User: The target is an ANTAR domain-containing protein from an unclassified Streptomyces.

Target sequence: MSEDHDLVEKITALHEEVARLRLAVASDAVVDQAIGVVITLGTLRPEEGWEVLQAVARQTGTKLLDVADHLVRWAHSGWLPDTLEQALDAALTRDAR

Starting antibody Fv: VH: EVQLQESGPGLVKPSETLSLTCTVSGFKVMFYPMSWVRQPPGKGLEWLGVMRVLDIVNYNSVFKSRLTISKDNSKNQVSLKLSSVTAADTAVYYCARDGDEGIPFDYWGQGTLVTVSS VL: DIVLTQSPDSLAVSLGERATINCRASESLYYDGYDSLHWFQQKPGQPPKLLIYRASTRASGIPDRFSGSGSRTDFTLTISSLQAEDVAVYYCHQDNNYLSTFGGGTKVEIK

Folding the sequences together gives this model.
Amino acid sequence: MSEDHDLVEKITALHEEVARLRLAVASDAVVDQAIGVVITLGTLRPEEGWEVLQAVARQTGTKLLDVADHLVRWAHSGWLPDTLEQALDAALTRDAR
Amino acid sequence: EVQLQESGPGLVKPSETLSLTCTVSGFKVMFYPMSWVRQPPGKGLEWLGVMRVLDIVNYNSVFKSRLTISKDNSKNQVSLKLSSVTAADTAVYYCARDGDEGIPFDYWGQGTLVTVSS
Amino acid sequence: DIVLTQSPDSLAVSLGERATINCRASESLYYDGYDSLHWFQQKPGQPPKLLIYRASTRASGIPDRFSGSGSRTDFTLTISSLQAEDVAVYYCHQDNNYLSTFGGGTKVEIK
């Protein structure tokens, strides 16, 4: 009884972890695309692009995924909201230091 | 306050290269598409090309073989070079930007006259 | 290349009367939910000034006597009551796929 209960708990935890990992993979695709936009714009290394993207999200109070979506759409044919533009500019300037 | 200012030599000899710079303030060229447009005296407007974000450049096909548009983000400048000029290239040259929300050419420079004369 | 044909080449209108300018595109300008057709005003010795974008939206600060209409290939700029300061050359412009062209212009004068 105790061993069967422990196995059920382990299986349940693994299913929850797989679900979290699947969601993370889907979300990472848009974020990775946005990192590509940022590193091209600022001539940055990928880890620097990630730090810039996080800084923009934090400074504007905007969800990371929403920032990423805006940047990817802007790169194709959209426009960037002034608040995101200002935050991105500021973050790129700080990294240049 | 958004401002655009064209600068360069007013007189260029035939067969030489016309070179102009657009210096802007109130925004950063890194974030806005920037076009060059010209107007021969007494004639209509001719679009030459656009420097898009991420350094993508589109050219008017008529001028593509002679035209180079470049950008310097650190100086906040967009530049134009037109090679092998003739008298037909005499015109007022403007720079203009696409604005927020993709609004086309919402600000223009005052223009600079370039005369091609031997 | 998309050709824009404006008509008429020139137009004389009495103060307070309606001025109508037409622009025809060689192919549809409708893409992704809107028409990429814009109108500019140019007064002597000045750069062009944006009046109307996306066929019918007035730019900031433009008086409501200026209106744009039409879709796809046929577009119209209307000045409902011509004022003295409206004497200018008017250009239609399209920027589909970031490959811009201008119409030939229409000169508007006071009759």
């Amino acid at each position: 009884m105790s061993e069967d209960h422990d196995l059920v708990e382990k299986i349940t935890a693994l299913h929850e972890e797989v679900a979290r990992l699947r969601l993370a993979v889907a979300s990472d695709a848009v974020v990775d695309q946005a990192i590509g936009v940022v590193i091209t714009l600022g001539t940055l290394r990928p880890e620097e692009g990630w730090e810039v993207l996080q800084a923009v999200a934090r400074q504007t109070g905007t969800k990371l995924l929403d920032v990423a979506d805006h940047l990817v759409r802007w790169a194709h044919s959209g426009w960037l909201p002034d608040t995101l533009e200002q935050a991105l500019d500021a973050a790129l300037t700080r990294d240049a230091r | 306050e958004v401002q655009l200012q064209e600068s360069g030599p007013g007189l260029v000899k035939p067969s030489e290269t016309l070179s102009l710079t657009c210096t802007v303030s109130g925004f950063k060229v890194m974030f806005y598409p920037m076009s060059w447009v010209r107007q021969p005296p007494g004639k209509g407007l001719e679009w030459l090309g656009v420097m898009r974000v991420l350094d993508i450049v589109n050219y008017n096909s008529v001028f593509k073989s002679r035209l180079t548009i470049s950008k310097d983000n650190s100086k906040n400048q967009v530049s134009l070079k037109l090679s092998s000029v003739t008298a037909a290239d005499t015109a007022v040259y403007y720079c203009a930007r696409d604005g927020d929300e993709g609004i086309p050419f919402d600000y223009w420079g005052q223009g600079t006259l370039v005369t091609v004369s031997s | 290349d998309i050709v824009l044909t404006q008509s008429p080449d020139s137009l004389a209108v009495s103060l307070g009367e309606r001025a109508t300018i037409n622009c025809r595109a060689s192919e549809s300008l409708y893409y992704d939910g809107y028409d990429s057709l814009h109108w500019f005003q140019q007064k002597p010795g000045q750069p062009p000034k944006l009046l109307i974008y996306r066929a019918s939206t007035r730019a900031s600060g433009i008086p409501d006597r200026f209106s744009g209409s039409g879709s796809r290939t046929d577009f119209t700029l209307t000045i409902s009551s011509l004022q003295a300061e409206d004497v200018a050359v008017y250009y239609c412009h399209q920027d589909n796929n970031y490959l811009s062209t201008f119409g030939g212009g229409t000169k508007v004068e006071i009759k």

The structures and the binding outcomes drawn from them are all computed, not measured.

Numbering each chain sequentially, I suppose heavy-chain F31R/E101I would impair recognition. True?

Expert: True, predicted recognition is impaired, so the starting design remains the template. Heavy-chain Phe31 lies against target Trp74, Glu85, Leu88 and Asp89, and heavy-chain Glu101 against target Trp79. The mutant has no reliable pose. Charged arginine may suit the hydrophobic tryptophan and leucine poorly, but either substitution could be responsible.

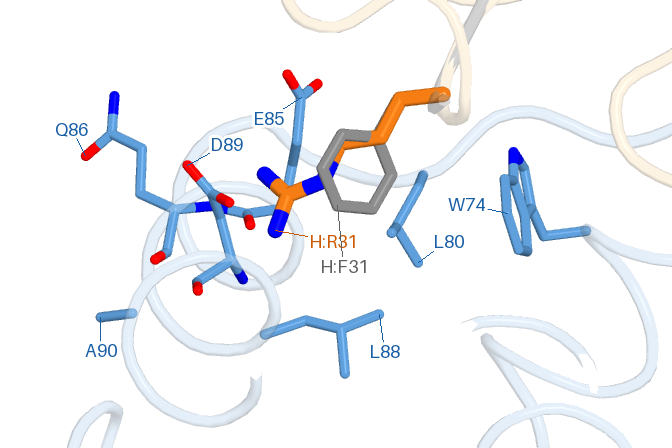
Heavy-chain F31R is overlaid on the earlier pose, with the old side chain gray, the new one orange, and target residues including Trp74, Glu85 and Leu88 blue. In every panel, a dashed line is a polar contact in that particular model; the description keeps to bonds found in a majority of the models.

User: Is heavy-chain F31V/V53F worth pursuing for binding?

Expert: No, it is predicted to bind worse. Heavy-chain Phe31 and Val53 both touch target Trp74 in the template. Swapping their side chains may leave a gap at one site and crowd the other, though the mutant's placement is too uncertain to tell.

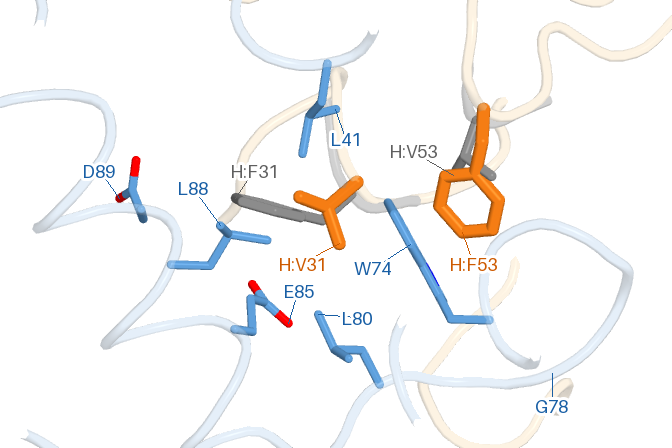
Heavy-chain F31V/V53F is overlaid on the earlier pose near target Leu41, Trp74 and Leu88.

User: Does heavy-chain P33S/D100N strengthen the antibody's hold?

Expert: Yes, predicted binding strengthens, and this becomes the template. Heavy-chain Asp100, in CDR-H3, sits near the negative charges of target Asp82 and Glu85. Neutral asparagine plausibly relieves that repulsion, and it rests against target Trp79. Heavy-chain position 33 makes no lasting contact either way, but could contribute indirectly. Elsewhere, light-chain Tyr98 gains a hydrogen bond to the backbone of target His76, while heavy-chain Met30 leaves target Leu92.

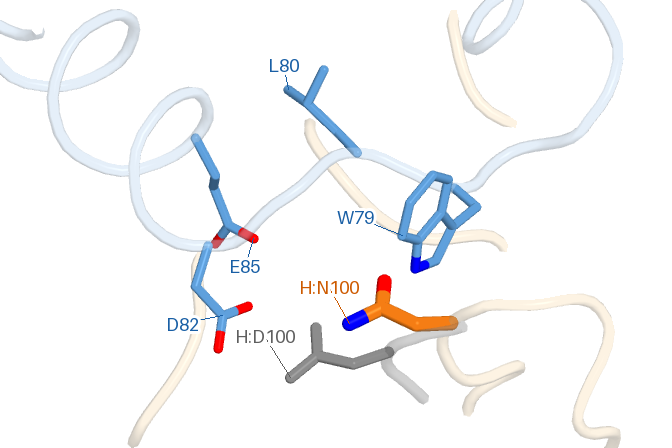
Heavy-chain D100N is shown with target Trp79, Asp82 and Glu85.

User: Heavy-chain K28S/F31L would impair recognition. True?

Expert: True, and the predicted loss is large. Heavy-chain Lys28 forms a salt bridge with target Asp89, which serine cannot reproduce. Leucine also lacks the broad ring that heavy-chain Phe31 sets against target Leu41, Trp74 and Leu88. Both CDR-H1 losses may matter, but there is no dependable pose to inspect.

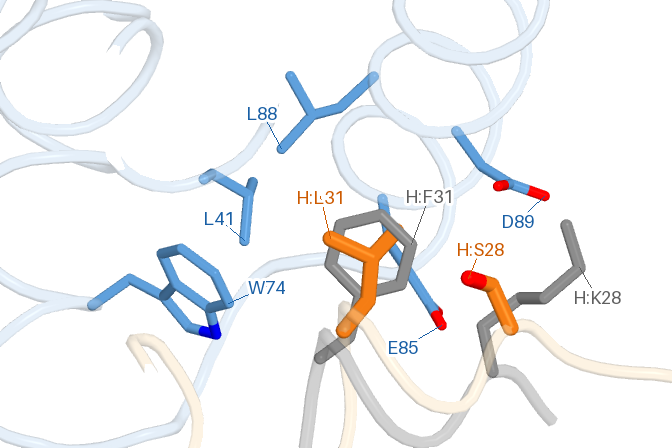
Heavy-chain K28S/F31L is shown with target Trp74, Leu88 and Asp89.

User: Is heavy-chain Y32F/L54R worth pursuing?

Expert: No, modelled binding is far worse, and the new contacts are uncertain. Heavy-chain Tyr32 hydrogen-bonds to target Glu85, and phenylalanine lacks its hydroxyl. Heavy-chain Leu54, in CDR-H2, nestles against target Val37, Thr40, Leu41 and Ala75, a mostly nonpolar helical surface where burying arginine is probably costly.

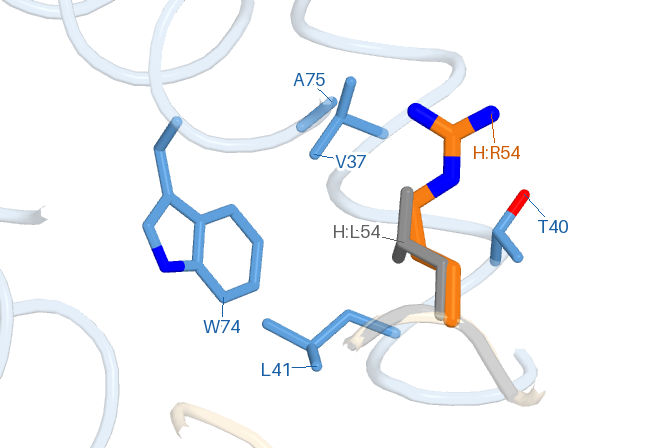
Heavy-chain L54R is overlaid on the earlier pose near target Val37, Thr40, Leu41 and Ala75.

User: Does heavy-chain F31I/L54R strengthen binding?

Expert: No, predicted binding gets much weaker, with no trustworthy placement. Heavy-chain Phe31 and Leu54 both cover target Leu41. Replacing the flat ring with a branched side chain and the leucine with a charge likely disrupts this shared hydrophobic patch.

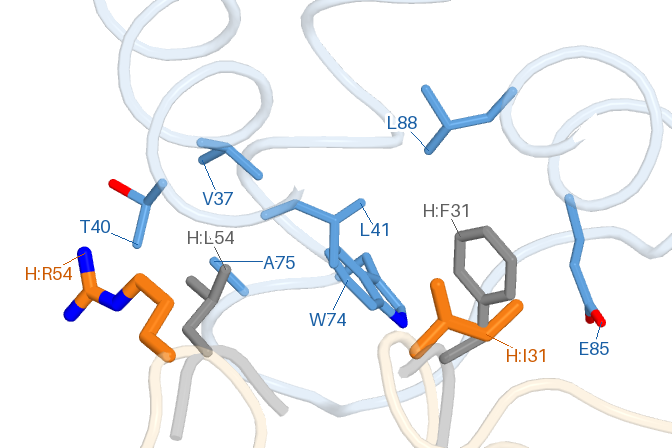
Heavy-chain F31I/L54R is overlaid on the earlier pose near target Leu41, Trp74 and Leu88.

User: Heavy-chain G99A/G102W would impair recognition. True?

Expert: Not true; predicted recognition improves, and both substitutions join the template. Neither CDR-H3 glycine contacts the target consistently. Now heavy-chain Ala99 grazes target Ser77 and Gly78, and heavy-chain Trp102 lies against target Trp79. Meanwhile, heavy-chain Phe31 and Glu101 lose their packing against target Trp74 and Trp79, respectively. The new aromatic contact may outweigh those losses, and replacing glycines may stiffen the loop.

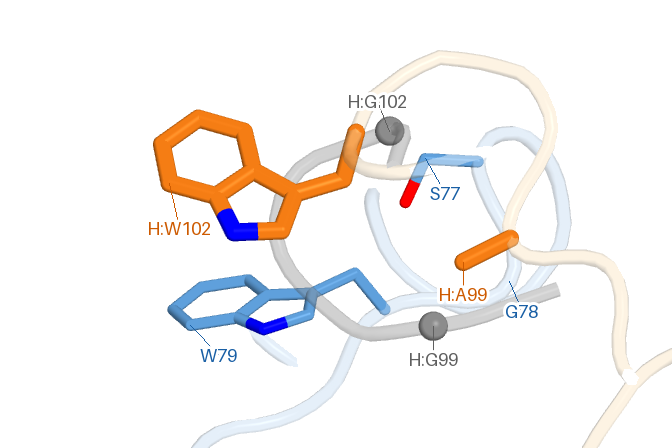
Heavy-chain G99A/G102W is shown with target Ser77, Gly78 and Trp79, with the old binder overlaid on the new pose.

User: Is heavy-chain L54P/A99S worth pursuing?

Expert: No, it is expected to bind far worse, and its pose is unresolved. Proline could bend CDR-H2 and forfeit the reach of heavy-chain Leu54 across target Val37, Thr40, Leu41, Trp74 and Ala75. Serine also adds polarity where heavy-chain Ala99 brushes target Ser77 and Gly78.

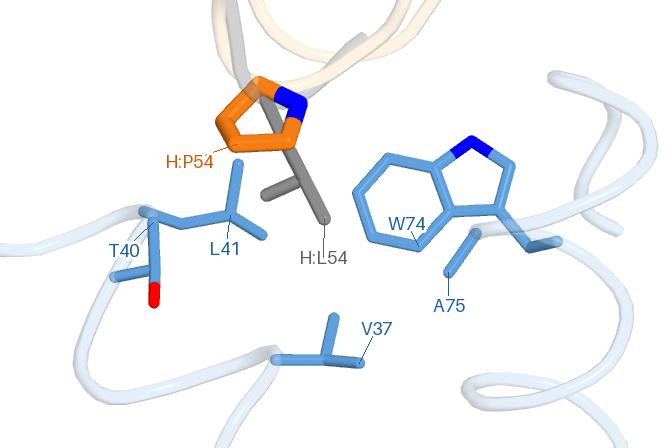
Heavy-chain L54P is shown with target Thr40, Leu41 and Trp74.

User: Does heavy-chain M34V strengthen the hold?

Expert: No, predicted binding gets weaker. Neither side chain steadily touches the target, and heavy-chain Asn100 even gains a backbone hydrogen bond with target Ser77, so the contacts do not explain this. Methionine may support CDR-H1 from beneath.

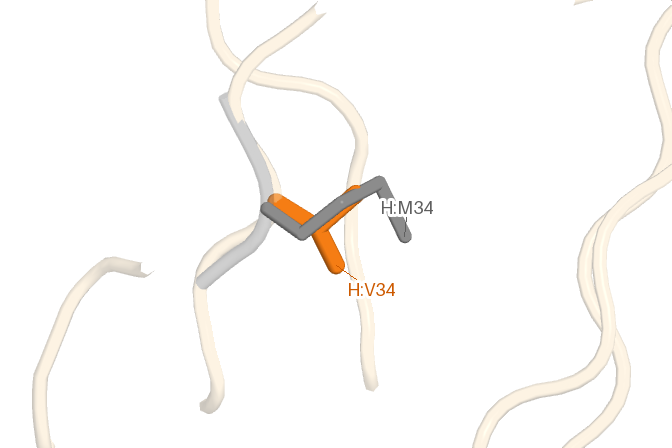
Heavy-chain M34V is shown with no target residue close enough to draw.

User: Heavy-chain K28R/N100D would impair recognition. True?

Expert: True, predicted recognition falls sharply, leaving no reliable pose. Heavy-chain Asn100 only skims target Ser77, but aspartate restores the charge that earlier sat near target Asp82 and Glu85, so repulsion is a plausible cause. Arginine keeps the charge of heavy-chain Lys28, yet may fit the salt bridge to target Asp89 differently.

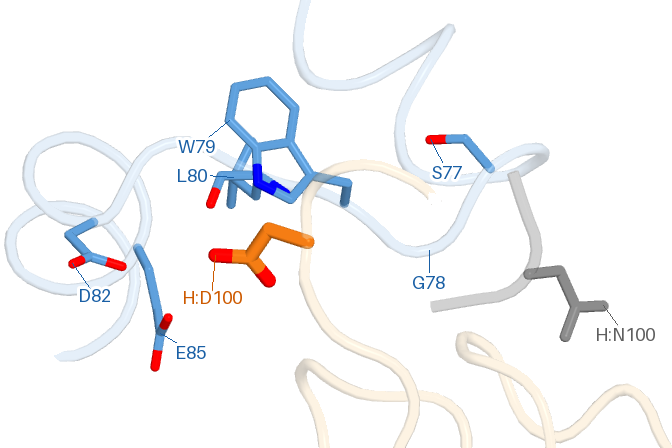
Heavy-chain N100D is overlaid on the earlier pose near target Ser77, Asp82 and Glu85.

User: Is heavy-chain F31M/light-chain Y98V worth pursuing?

Expert: No, it is predicted to bind worse. Heavy-chain Met31 keeps the backbone hydrogen bond to target Trp74 and touches target Trp74, Glu85 and Leu88, but loses phenylalanine's contacts with target Leu41 and Asp89. Light-chain Val98 scarcely reaches target His76, where tyrosine rests. Heavy-chain Leu54 also loses target Val37 and Ala75. Gains elsewhere, including a hydrogen bond from heavy-chain Arg52 to target His76, apparently do not compensate.

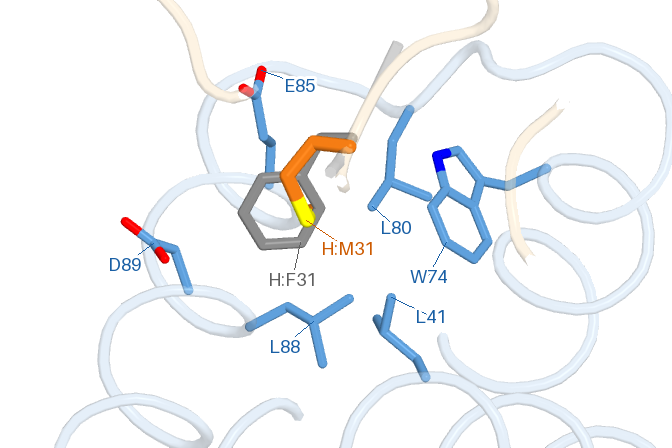
Heavy-chain F31M is shown with target Leu41, Trp74, Leu88 and Asp89.

User: Does heavy-chain Y32H strengthen binding?

Expert: Yes, predicted binding strengthens greatly, and this becomes the template. Like tyrosine, histidine touches and hydrogen-bonds to target Glu85. Heavy-chain Asn100 gains a backbone hydrogen bond with target Ser77, while heavy-chain Leu54 loses target Val37. These shifts hardly explain so large a gain. The smaller ring may fit better or, if protonated, complement the acidic surroundings.

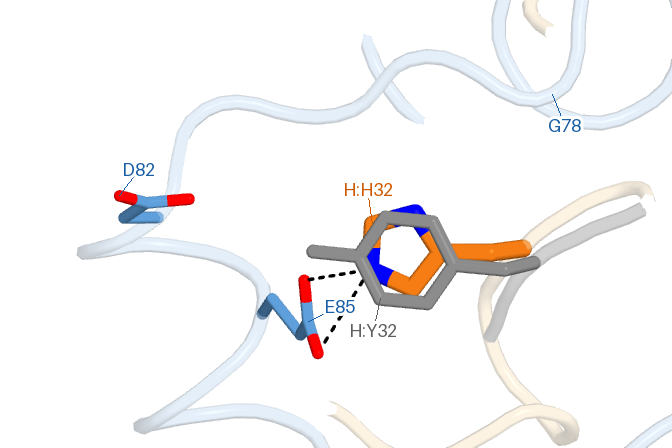
Heavy-chain Y32H is shown with target Gly78, Asp82 and Glu85.

User: Heavy-chain M34V/light-chain Y98F would impair recognition. True?

Expert: Not true; predicted recognition stays about level, and the template is unchanged. Heavy-chain position 34 still makes no lasting contact. Light-chain Phe98 keeps its ring against target His76 but loses tyrosine's hydrogen bonds to it. The ring may matter more than the hydroxyl, although M34V, unfavorable alone on an earlier template, complicates that reading.

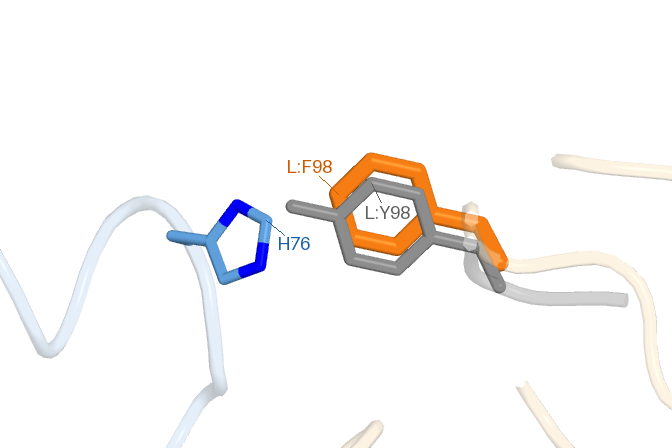
Light-chain Y98F is shown with target His76.

User: Is light-chain Y31R worth pursuing?

Expert: Not for binding, which is predicted to be roughly unchanged, so the template stands. Neither residue at this CDR-L1 position engages the target consistently, which may explain the tolerance. A hydrogen bond from heavy-chain Glu101 to target His76 disappears at little apparent cost.

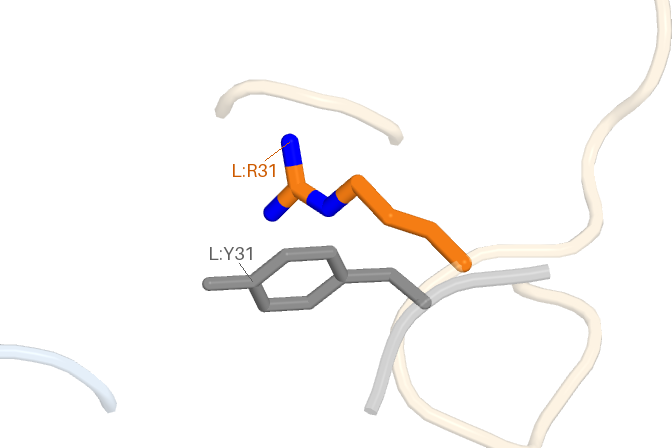
Light-chain Y31R is shown with no target residue close enough to draw.

User: Does heavy-chain H32G/L54M strengthen the hold?

Expert: No, modelled binding gets far weaker. Heavy-chain Gly32 loses histidine's hydrogen bond and packing with target Glu85, and only grazes target Gly78. The backbone bond between heavy-chain Asn100 and target Ser77 also goes. Heavy-chain Met54 keeps leucine's contacts with target Thr40, Leu41 and Trp74 and adds Val37, so H32G is the likelier cause, though it is not tested alone.

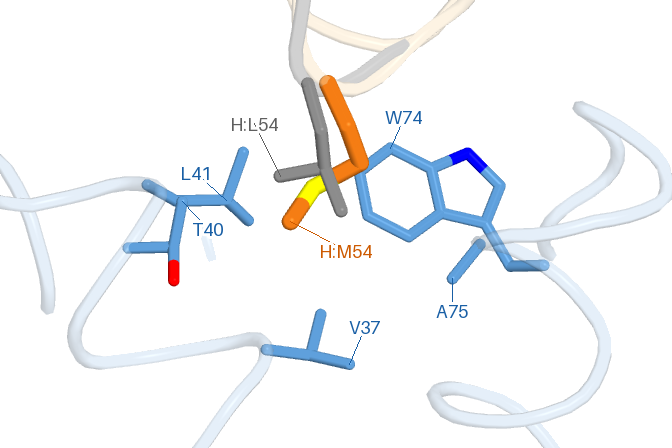
Heavy-chain L54M is shown with target Val37, Thr40, Leu41 and Trp74.

User: Which design is best overall?

Expert: Heavy-chain Y32H/P33S/G99A/D100N/G102W, with the original light chain. It is predicted to bind far better than the start, with moderate confidence in its interface.

Final sequence: VH: EVQLQESGPGLVKPSETLSLTCTVSGFKVMFHSMSWVRQPPGKGLEWLGVMRVLDIVNYNSVFKSRLTISKDNSKNQVSLKLSSVTAADTAVYYCARDANEWIPFDYWGQGTLVTVSS VL: DIVLTQSPDSLAVSLGERATINCRASESLYYDGYDSLHWFQQKPGQPPKLLIYRASTRASGIPDRFSGSGSRTDFTLTISSLQAEDVAVYYCHQDNNYLSTFGGGTKVEIK

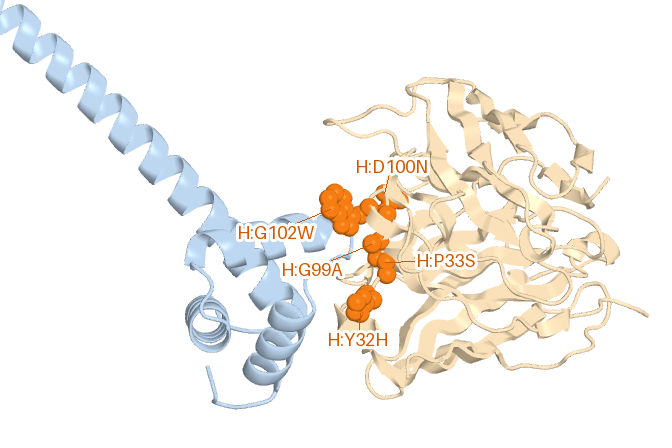
The final complex shows the target in pale blue, the binder in pale orange and the substituted side chains as orange spheres.

User: What does this target want from a binder?

Expert: The predictions favor a hydrophobic center, with heavy-chain Phe31 against target Leu41, Leu88 and Leu92, and heavy-chain Val53 and Leu54 around target Trp74. Along the acidic edge, they favor positive or neutral polar side chains: heavy-chain Lys28 for target Asp89, uncharged heavy-chain Asn100, and heavy-chain His32 for target Glu85, the only gain isolated to one substitution. Target Trp79 appears to suit small heavy-chain Ala99 together with aromatic Trp102, and target His76 an aromatic ring at light-chain position 98.

In the heavy chain, they argue against a negative charge at 100, arginine or proline at 54, glycine at 32 and replacing Phe31, and suggest caution with Met34. Most of these warnings come from paired substitutions, so each position's share remains an inference.